Biochemist: The target is a RelA/SpoT domain protein: MMEKLRKRGLREDVHTALQNTHDAIGIRIICSFVEEVYRIADWLEKRENIRMIEKKDYISYPKSNGYRSLHLIIRFAEKDLKNIAAEIQLRTIAIDFWAALEHQMKYKRNVQHEETIRNELKRCADEIASVDLSMQTIRELLQSEIWEYE

The starting nanobody, numbered sequentially along its chain, is: QVQLVESGGGVVQTGDSLMLSCTVSGHTFLLQLLGWFRQTPRKQREFVAAILRHFPYTIYGNSVKGRFTVSRDNAKNMVYLRMNSLKPEDTAVYFCAVGRSVAKNGRRLESYDYWGQGTQVTVSS

In silico complex, binder last:
């Protein structure tokens, strides 16, 4: 009895959170730099009209194939929107470049050397992520007067 | 959450060389500033060296310039301090530290967000 009631309560919370799989709004935000991705995510989390349901940081912890993105699942406080959730994907230009091309190539099936290709795509993703941070560092150095060069 | 573990400390003699290592684990992607500090019991933490994670800049404290080399291996999330021509005054607990912003002065303690527990280096006469 008590186990069924606890499971029902958990299922209702999951059902409410999963309502967005059928009535969800999908939003992709493309930033120039990684710092901006996290700044926008922080700003969204602090909005009074937004409830953060889930935050998956695939930028810091990429998927095994090298996929990076910051995924947010949010709800709106307004009663007209309470059954609607949004999935927000935050990316940099470079992250989106890799993700879009990988998706486009992934529709090809039964390709030879699939494991090698998969490994090379991951290597490219990791290199792109490194370039992303190098470009951010360059921008910060150019905008900063704090670093004293010797 | 970021964790830092220093290793490679020990007892050596004046003139010897020693290499310290720092393993950085956890949420490391956003780290940009990698540094080494040292402390003796009666003094403040002294800046030793720093390196940017994603740019080829290094900074050294005046007392170690020319003798110490800071380096990194980003693939392994490792930071190194090669210490040559060691002197008794280099005796200290050496700390690894990391920070998320290059807009801050790498010589200052407040520029670093996470710290290791330190490793003892003792240089005998």
């Amino acid at each position: 009895m008590m186990e069924k009631l606890r499971k029902r309560g958990l299922r209702e919370d999951v059902h409410t959170a999963l309502q967005n799989t059928h009535d969800a709004i999908g939003i992709r935000i493309i930033c120039s730099f990684v710092e901006e991705v996290y700044r926008i995510a922080d700003w969204l989390e602090k909005r009074e009209n937004i409830r953060m349901i889930e935050k998956k940081d695939y930028i810091s912890y990429p998927k095994s194939n090298g996929y990076r993105s910051l995924h947010l699942i949010i709800r709106f406080a307004e009663k007209d929107l309470k059954n609607i959730a949004a999935e927000i994907q935050l990316r940099t230009i470079a992250i989106d470049f890799w993700a879009a091309l990988e998706h486009q190539m992934k529709y090809k099936r039964n390709v030879q050397h699939e494991e090698t290709i998969r490994n090379e795509l991951k290597r490219c993703a990791d290199e792109i992520a490194s370039v992303d941070l190098s470009m951010q560092t360059i921008r910060e150095l150019l905008q900063s007067e704090i670093w004293e060069y010797e | 959450q970021v964790q830092l573990v220093e290793s490679g400390g020990g007892v050596v003699q004046t003139g010897d060389s020693l290499m310290l290592s720092c393993t950085v684990s956890g949420h490391t992607f956003l780290l940009q500033l990698l540094g080494w500090f040292r402390q003796t019991p009666r003094k403040q933490r002294e800046f030793v060296a720093a390196i940017l994670r994603h740019f080829p800049y290094t900074i050294y404290g005046n007392s170690v310039k020319g003798r110490f080399t800071v380096s990194r291996d980003n693939a392994k999330n490792m930071v190194y301090l090669r210490m040559n021509s060691l002197k008794p005054e280099d005796t200290a607990v050496y700390f690894c530290a990391v920070g998320r912003s290059v807009a801050k002065n790498g010589r200052r303690l407040e520029s670093y967000d996470y710290w290791g527990q330190g490793t003892q280096v003792t240089v005998s006469s």

All structures and binding outcomes here are computed, not measured.

Can you tell me whether p.Tyr57Leu in the binder damages the interface?

Structural biologist: No, binding likely holds. Tyr57, in CDR2, rests against the target's Tyr149, and leucine keeps that contact without an aromatic ring. The starting design remains the best so far.

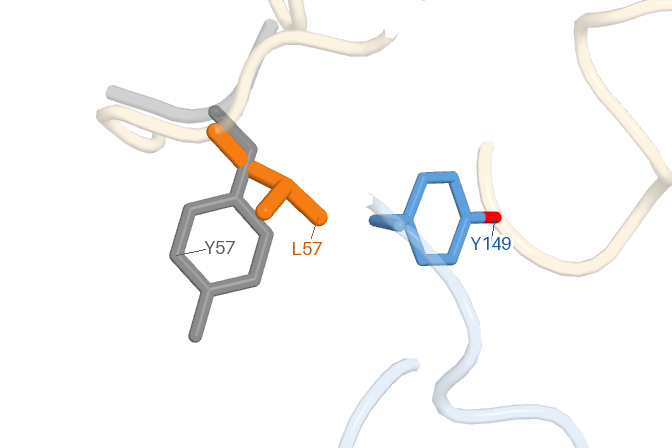
The p.Tyr57Leu edit beside target Tyr149, with the old side chain gray, the new one orange and the target blue. Only one of the repeated predictions is pictured each time, with dashes for its possible hydrogen bonds; the text follows the consensus of the predictions, so the two can differ.

Biochemist: What happens to binding in the p.Phe55Met mutant?

Structural biologist: It likely goes down. Phe55 in CDR2 lies against target Thr137, Ile138 and Leu141, whereas the mutant has no reliably predicted pose. Flexible methionine may cover this helical patch less well than a flat ring. Phe55 stays.

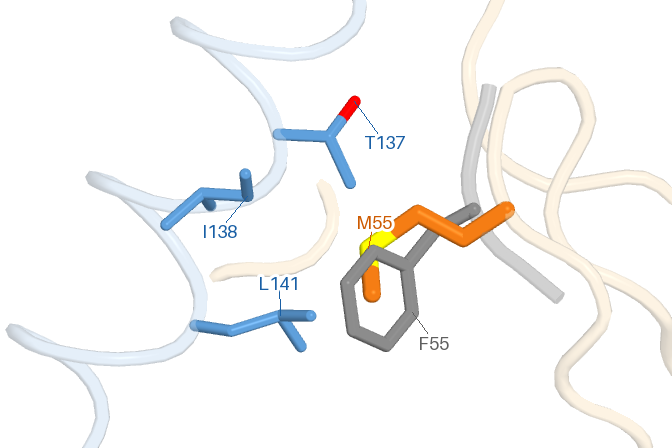
The p.Phe55Met edit with target Thr137, Ile138 and Leu141.

Biochemist: What consequence does p.Tyr57His have?

Structural biologist: Essentially none for predicted binding. Histidine contacts target Trp147 instead of Tyr149, and binder Arg107 loses its salt bridge to target Glu150 at no evident net cost. The edit is not kept.

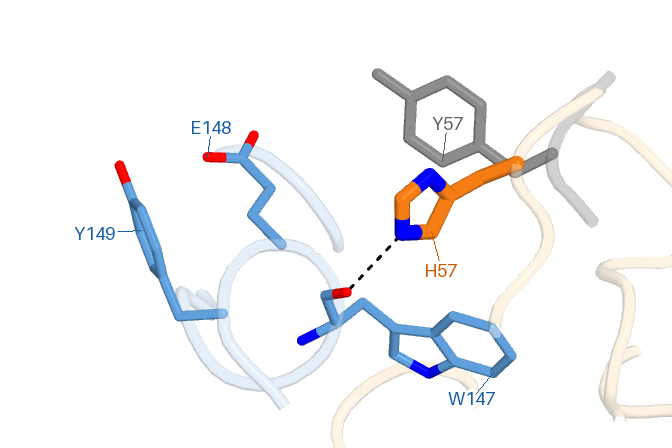
The p.Tyr57His edit with target Trp147, Glu148 and Tyr149.

Biochemist: Is p.Phe29Lys with p.Leu52Ile predicted to strengthen or weaken binding?

Structural biologist: It is predicted to weaken it. Phe29 in CDR1 touches target Val34, Ile59, Ala129 and Leu133, while Leu52 in CDR2 meets target Leu141 and Trp147. The mutant's placement is uncertain. A charge among nonpolar residues could be responsible, but so could isoleucine's different branching. Both edits are dropped.

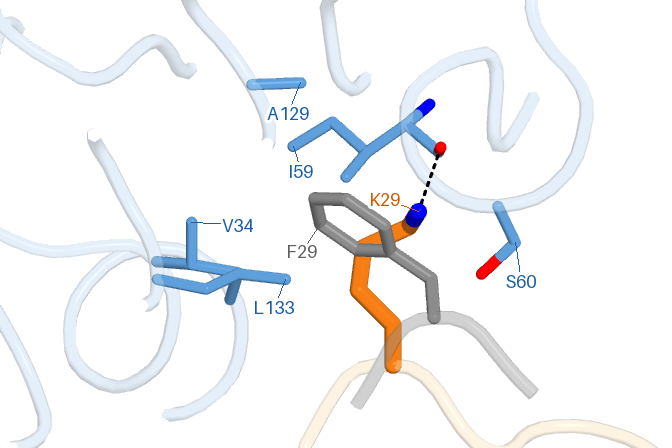
The p.Phe29Lys edit with target Val34, Ile59, Ala129 and Leu133.

Biochemist: What's the verdict on p.His54Ala?

Structural biologist: Unfavourable, with much weaker predicted binding. His54 in CDR2 sits against target Leu133 and Ser134. No dependable pose emerges with alanine, which is probably too small to fill that space.

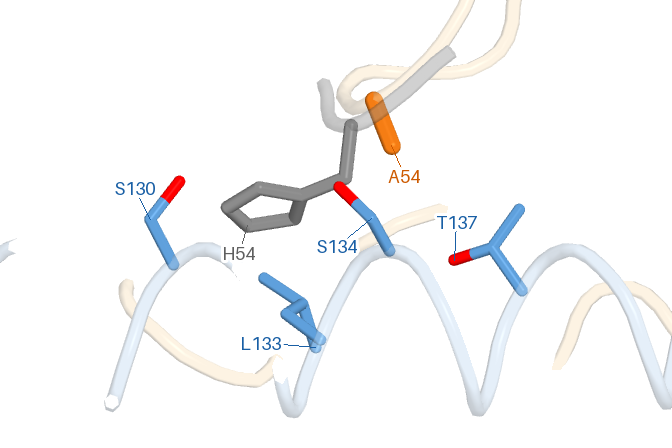
The p.His54Ala edit with target Ser130, Leu133, Ser134 and Thr137.

Biochemist: With p.His54Leu, would the binder hold on more firmly?

Structural biologist: No, it is expected to hold less firmly, and again the new contacts are unclear. Nonpolar bulk alone seems a poor substitute for histidine's flat, polar ring against target Leu133 and Ser134. His54 stays.

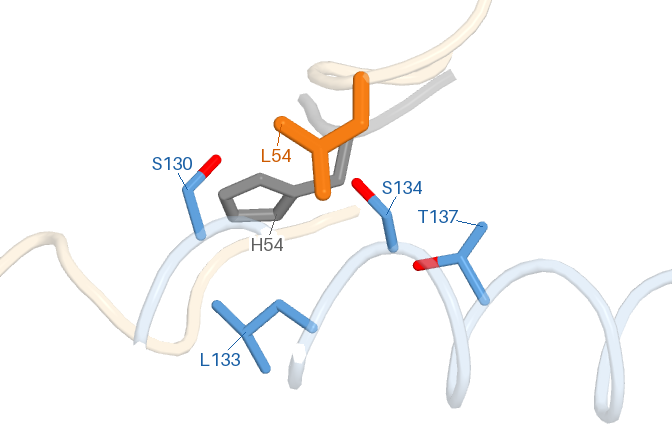
The p.His54Leu edit with target Ser130, Leu133, Ser134 and Thr137.

Biochemist: Does p.Phe29Leu damage the interface?

Structural biologist: No, it likely benefits binding. Leucine keeps the contacts with target Ile59 and Leu133, and trades Val34 and Ala129 for Tyr38. A smaller side chain that is still hydrophobic may fit this patch better. This becomes the best design so far.

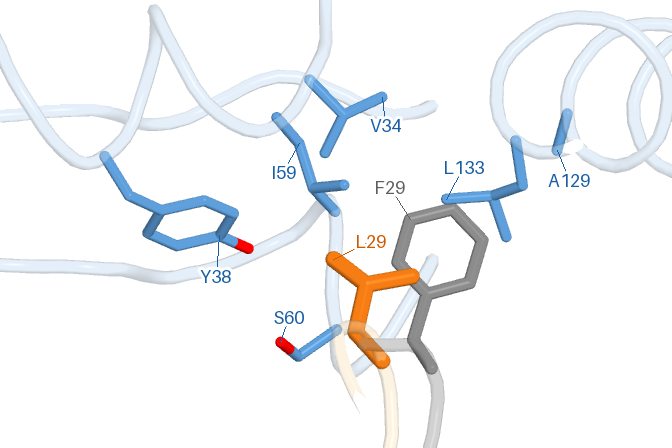
The p.Phe29Leu edit with target Val34, Tyr38, Ile59, Ala129 and Leu133.

Biochemist: What happens to binding when p.Tyr57Gly is added?

Structural biologist: It likely goes up. In the best design so far, Tyr57 leans on target Trp147; glycine only grazes Tyr149 and Glu150. Binder Leu52, Ile59 and Val102 lose their contacts with Trp147, but binder Leu33 and Leu52 now meet Tyr149, and His54 gains a backbone hydrogen bond to target Ser134. Removing the ring may let the target's tail settle differently. The edit is carried forward.

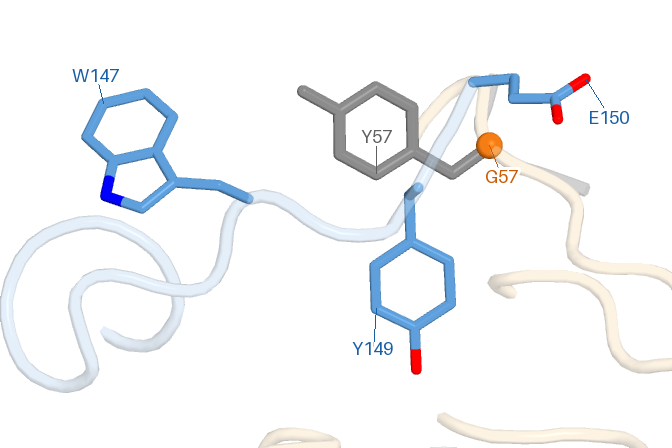
The p.Tyr57Gly edit with target Trp147, Tyr149 and Glu150.

Biochemist: What consequence do p.Leu52His and p.Lys104Leu have together?

Structural biologist: Predicted binding becomes far weaker, with no trustworthy pose. Beforehand, Leu52 contacts target Leu141 and Tyr149, while Lys104 in CDR3 has no consistent partner. That makes polar histidine in a hydrophobic site the likelier culprit, although the effects cannot be separated. Neither edit is kept.

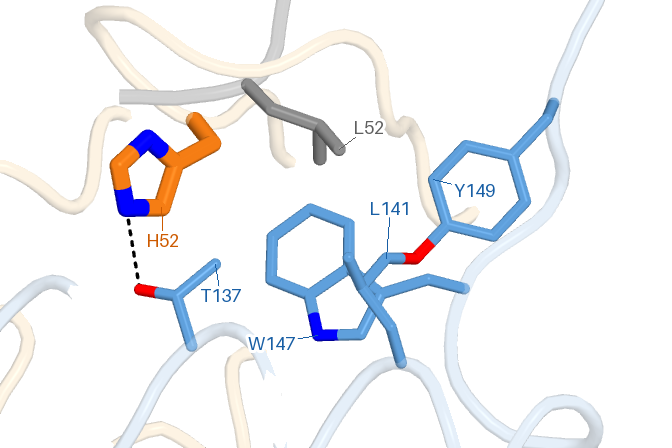
The p.Leu52His edit with target Thr137, Leu141, Trp147 and Tyr149.

Biochemist: Is p.Leu29Asp predicted to strengthen or weaken binding?

Structural biologist: It is predicted to weaken it greatly. Aspartate gives up leucine's contacts with target Tyr38, Ile59 and Leu133 for a salt bridge to Arg68. Binder His54 also gains packing against target Ser134, and binder Ser101 a hydrogen bond to target Glu140. Apparently these cannot repay the lost hydrophobic burial, so Leu29 stays.

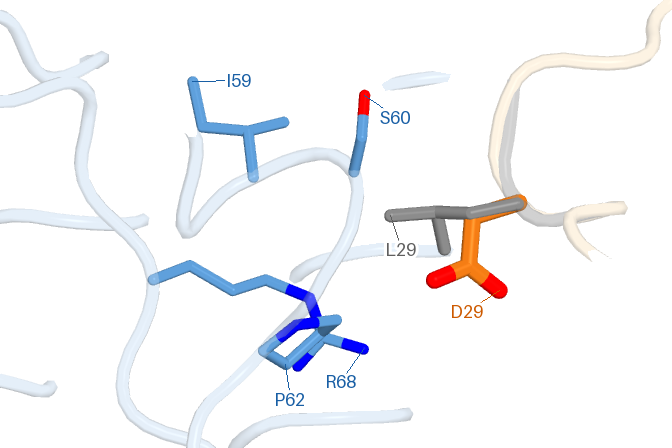
The p.Leu29Asp edit, with the old binder laid onto the new pose, beside target Ile59, Ser60, Pro62 and Arg68.

Biochemist: What's the verdict on the binder's p.Ile59Leu?

Structural biologist: Neutral; modelled binding is about unchanged. At this CDR2 position, both isomers lie against target Glu148 and Tyr149, suggesting that either shape fits. Isoleucine is retained.

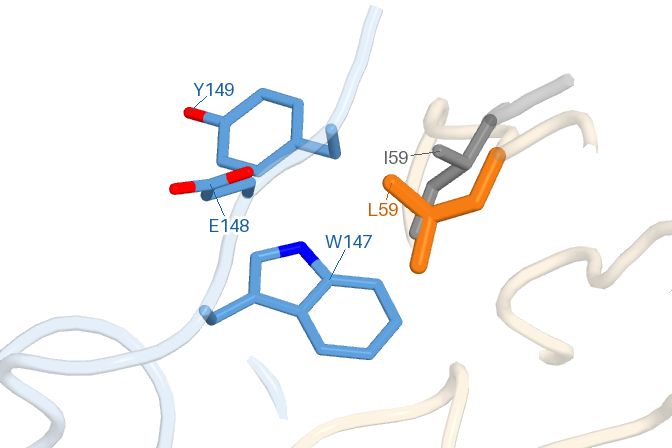
The p.Ile59Leu edit with target Trp147, Glu148 and Tyr149.

Biochemist: With p.Arg100Tyr and p.Asn105Ser, would the binder hold on more firmly?

Structural biologist: Yes, more firmly, according to the prediction. Both are in CDR3. Arg100 has no regular partner, while tyrosine brushes target Glu140. Asn105 only skims target Glu148, while serine hydrogen-bonds to it. Binder Ser101 also gains a hydrogen bond to Glu140. Hydrogen-bond donors plausibly suit these acidic residues, but neither edit can be credited alone. Both join the best design so far.

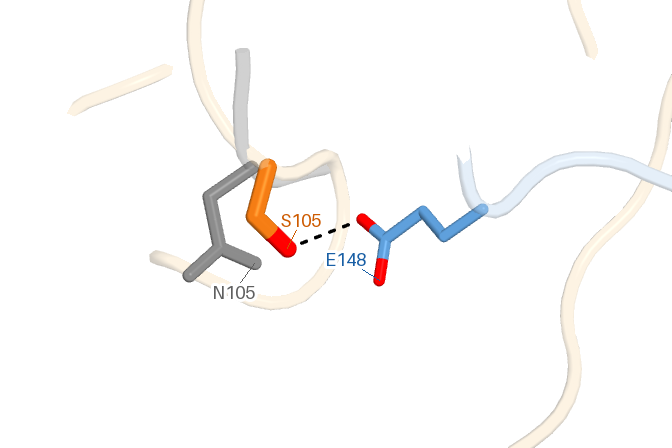
The p.Asn105Ser edit with target Glu148.

Biochemist: Does the reversal p.Leu29Phe damage the interface?

Structural biologist: Yes, binding likely suffers. Leucine here contacts target Tyr38 and Leu133; phenylalanine keeps Leu133 and reaches Ile59 and Ala129, but loses Tyr38. Binder His27 and Phe55 gain contacts with target Tyr61 and Thr137, respectively, while binder Gly106 loses its backbone hydrogen bond to target Glu148. The losses seem to outweigh the gains, and Leu29 stays.

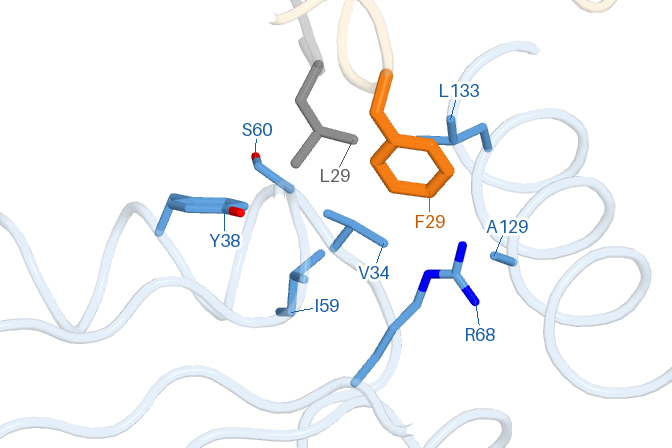
The p.Leu29Phe edit with target Tyr38, Ile59, Ala129 and Leu133.

Biochemist: What happens to binding in the p.His54Tyr mutant?

Structural biologist: It likely stays put. Tyrosine preserves the packing against target Leu133 and the backbone hydrogen bond to Ser134, and binder Phe55 picks up target Thr137. Given the earlier results with alanine and leucine, an aromatic ring may be what matters here. The edit is not adopted.

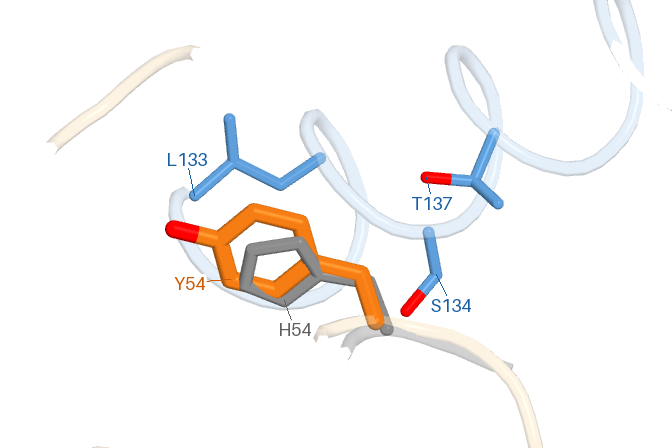
The p.His54Tyr edit with target Leu133, Ser134 and Thr137.

Biochemist: What consequence does p.Leu33Thr with p.Ile59Val have?

Structural biologist: Binding is predicted to become far weaker. Binder Leu33, in CDR1, and Ile59 both contact target Tyr149, with Ile59 also touching Glu148. The mutant cannot be placed reliably. Shortening both side chains may leave Tyr149 unsupported, though either edit could dominate. Both are discarded.

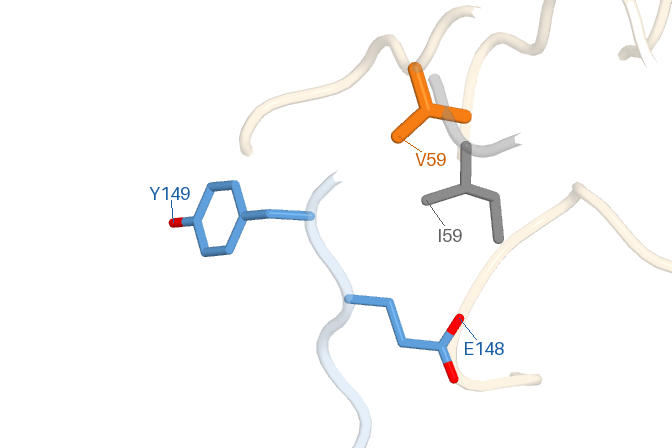
The p.Ile59Val edit with target Glu148 and Tyr149.

Biochemist: Which design is best overall?

Structural biologist: The one carrying p.Phe29Leu, p.Tyr57Gly, p.Arg100Tyr and p.Asn105Ser. Its predicted binding is far better than the starting design's, with moderate confidence in the modelled interface. Its sequence is: QVQLVESGGGVVQTGDSLMLSCTVSGHTLLLQLLGWFRQTPRKQREFVAAILRHFPGTIYGNSVKGRFTVSRDNAKNMVYLRMNSLKPEDTAVYFCAVGYSVAKSGRRLESYDYWGQGTQVTVSS

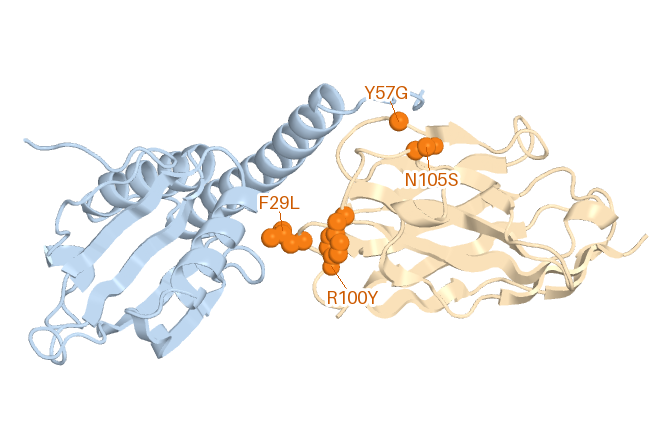
The final complex, with the target pale blue, the binder pale orange and the side chains that differ from the start as orange spheres.

Biochemist: So what does this target want from a binder?

Structural biologist: Against the target's helices, the predictions favour leucine at binder position 29, meeting Tyr38 and Leu133; histidine or tyrosine at 54, beside Leu133 and Ser134; and phenylalanine at 55, over Ile138 and Leu141. At the target's tail, they favour aliphatic side chains around Tyr149, namely leucines at binder positions 33 and 52 and isoleucine or leucine at 59, with glycine at 57 apparently making room. CDR3 supplies polar partners: Ser101 for target Glu140, and Ser105, Arg107 and the Gly106 backbone for target Glu148.

The predictions argue against aspartate or a return to phenylalanine at binder position 29, alanine or leucine at 54, and methionine at 55. Lysine at 29, replacing Leu52, and shrinking 33 and 59 also look risky, though that evidence comes only from paired edits.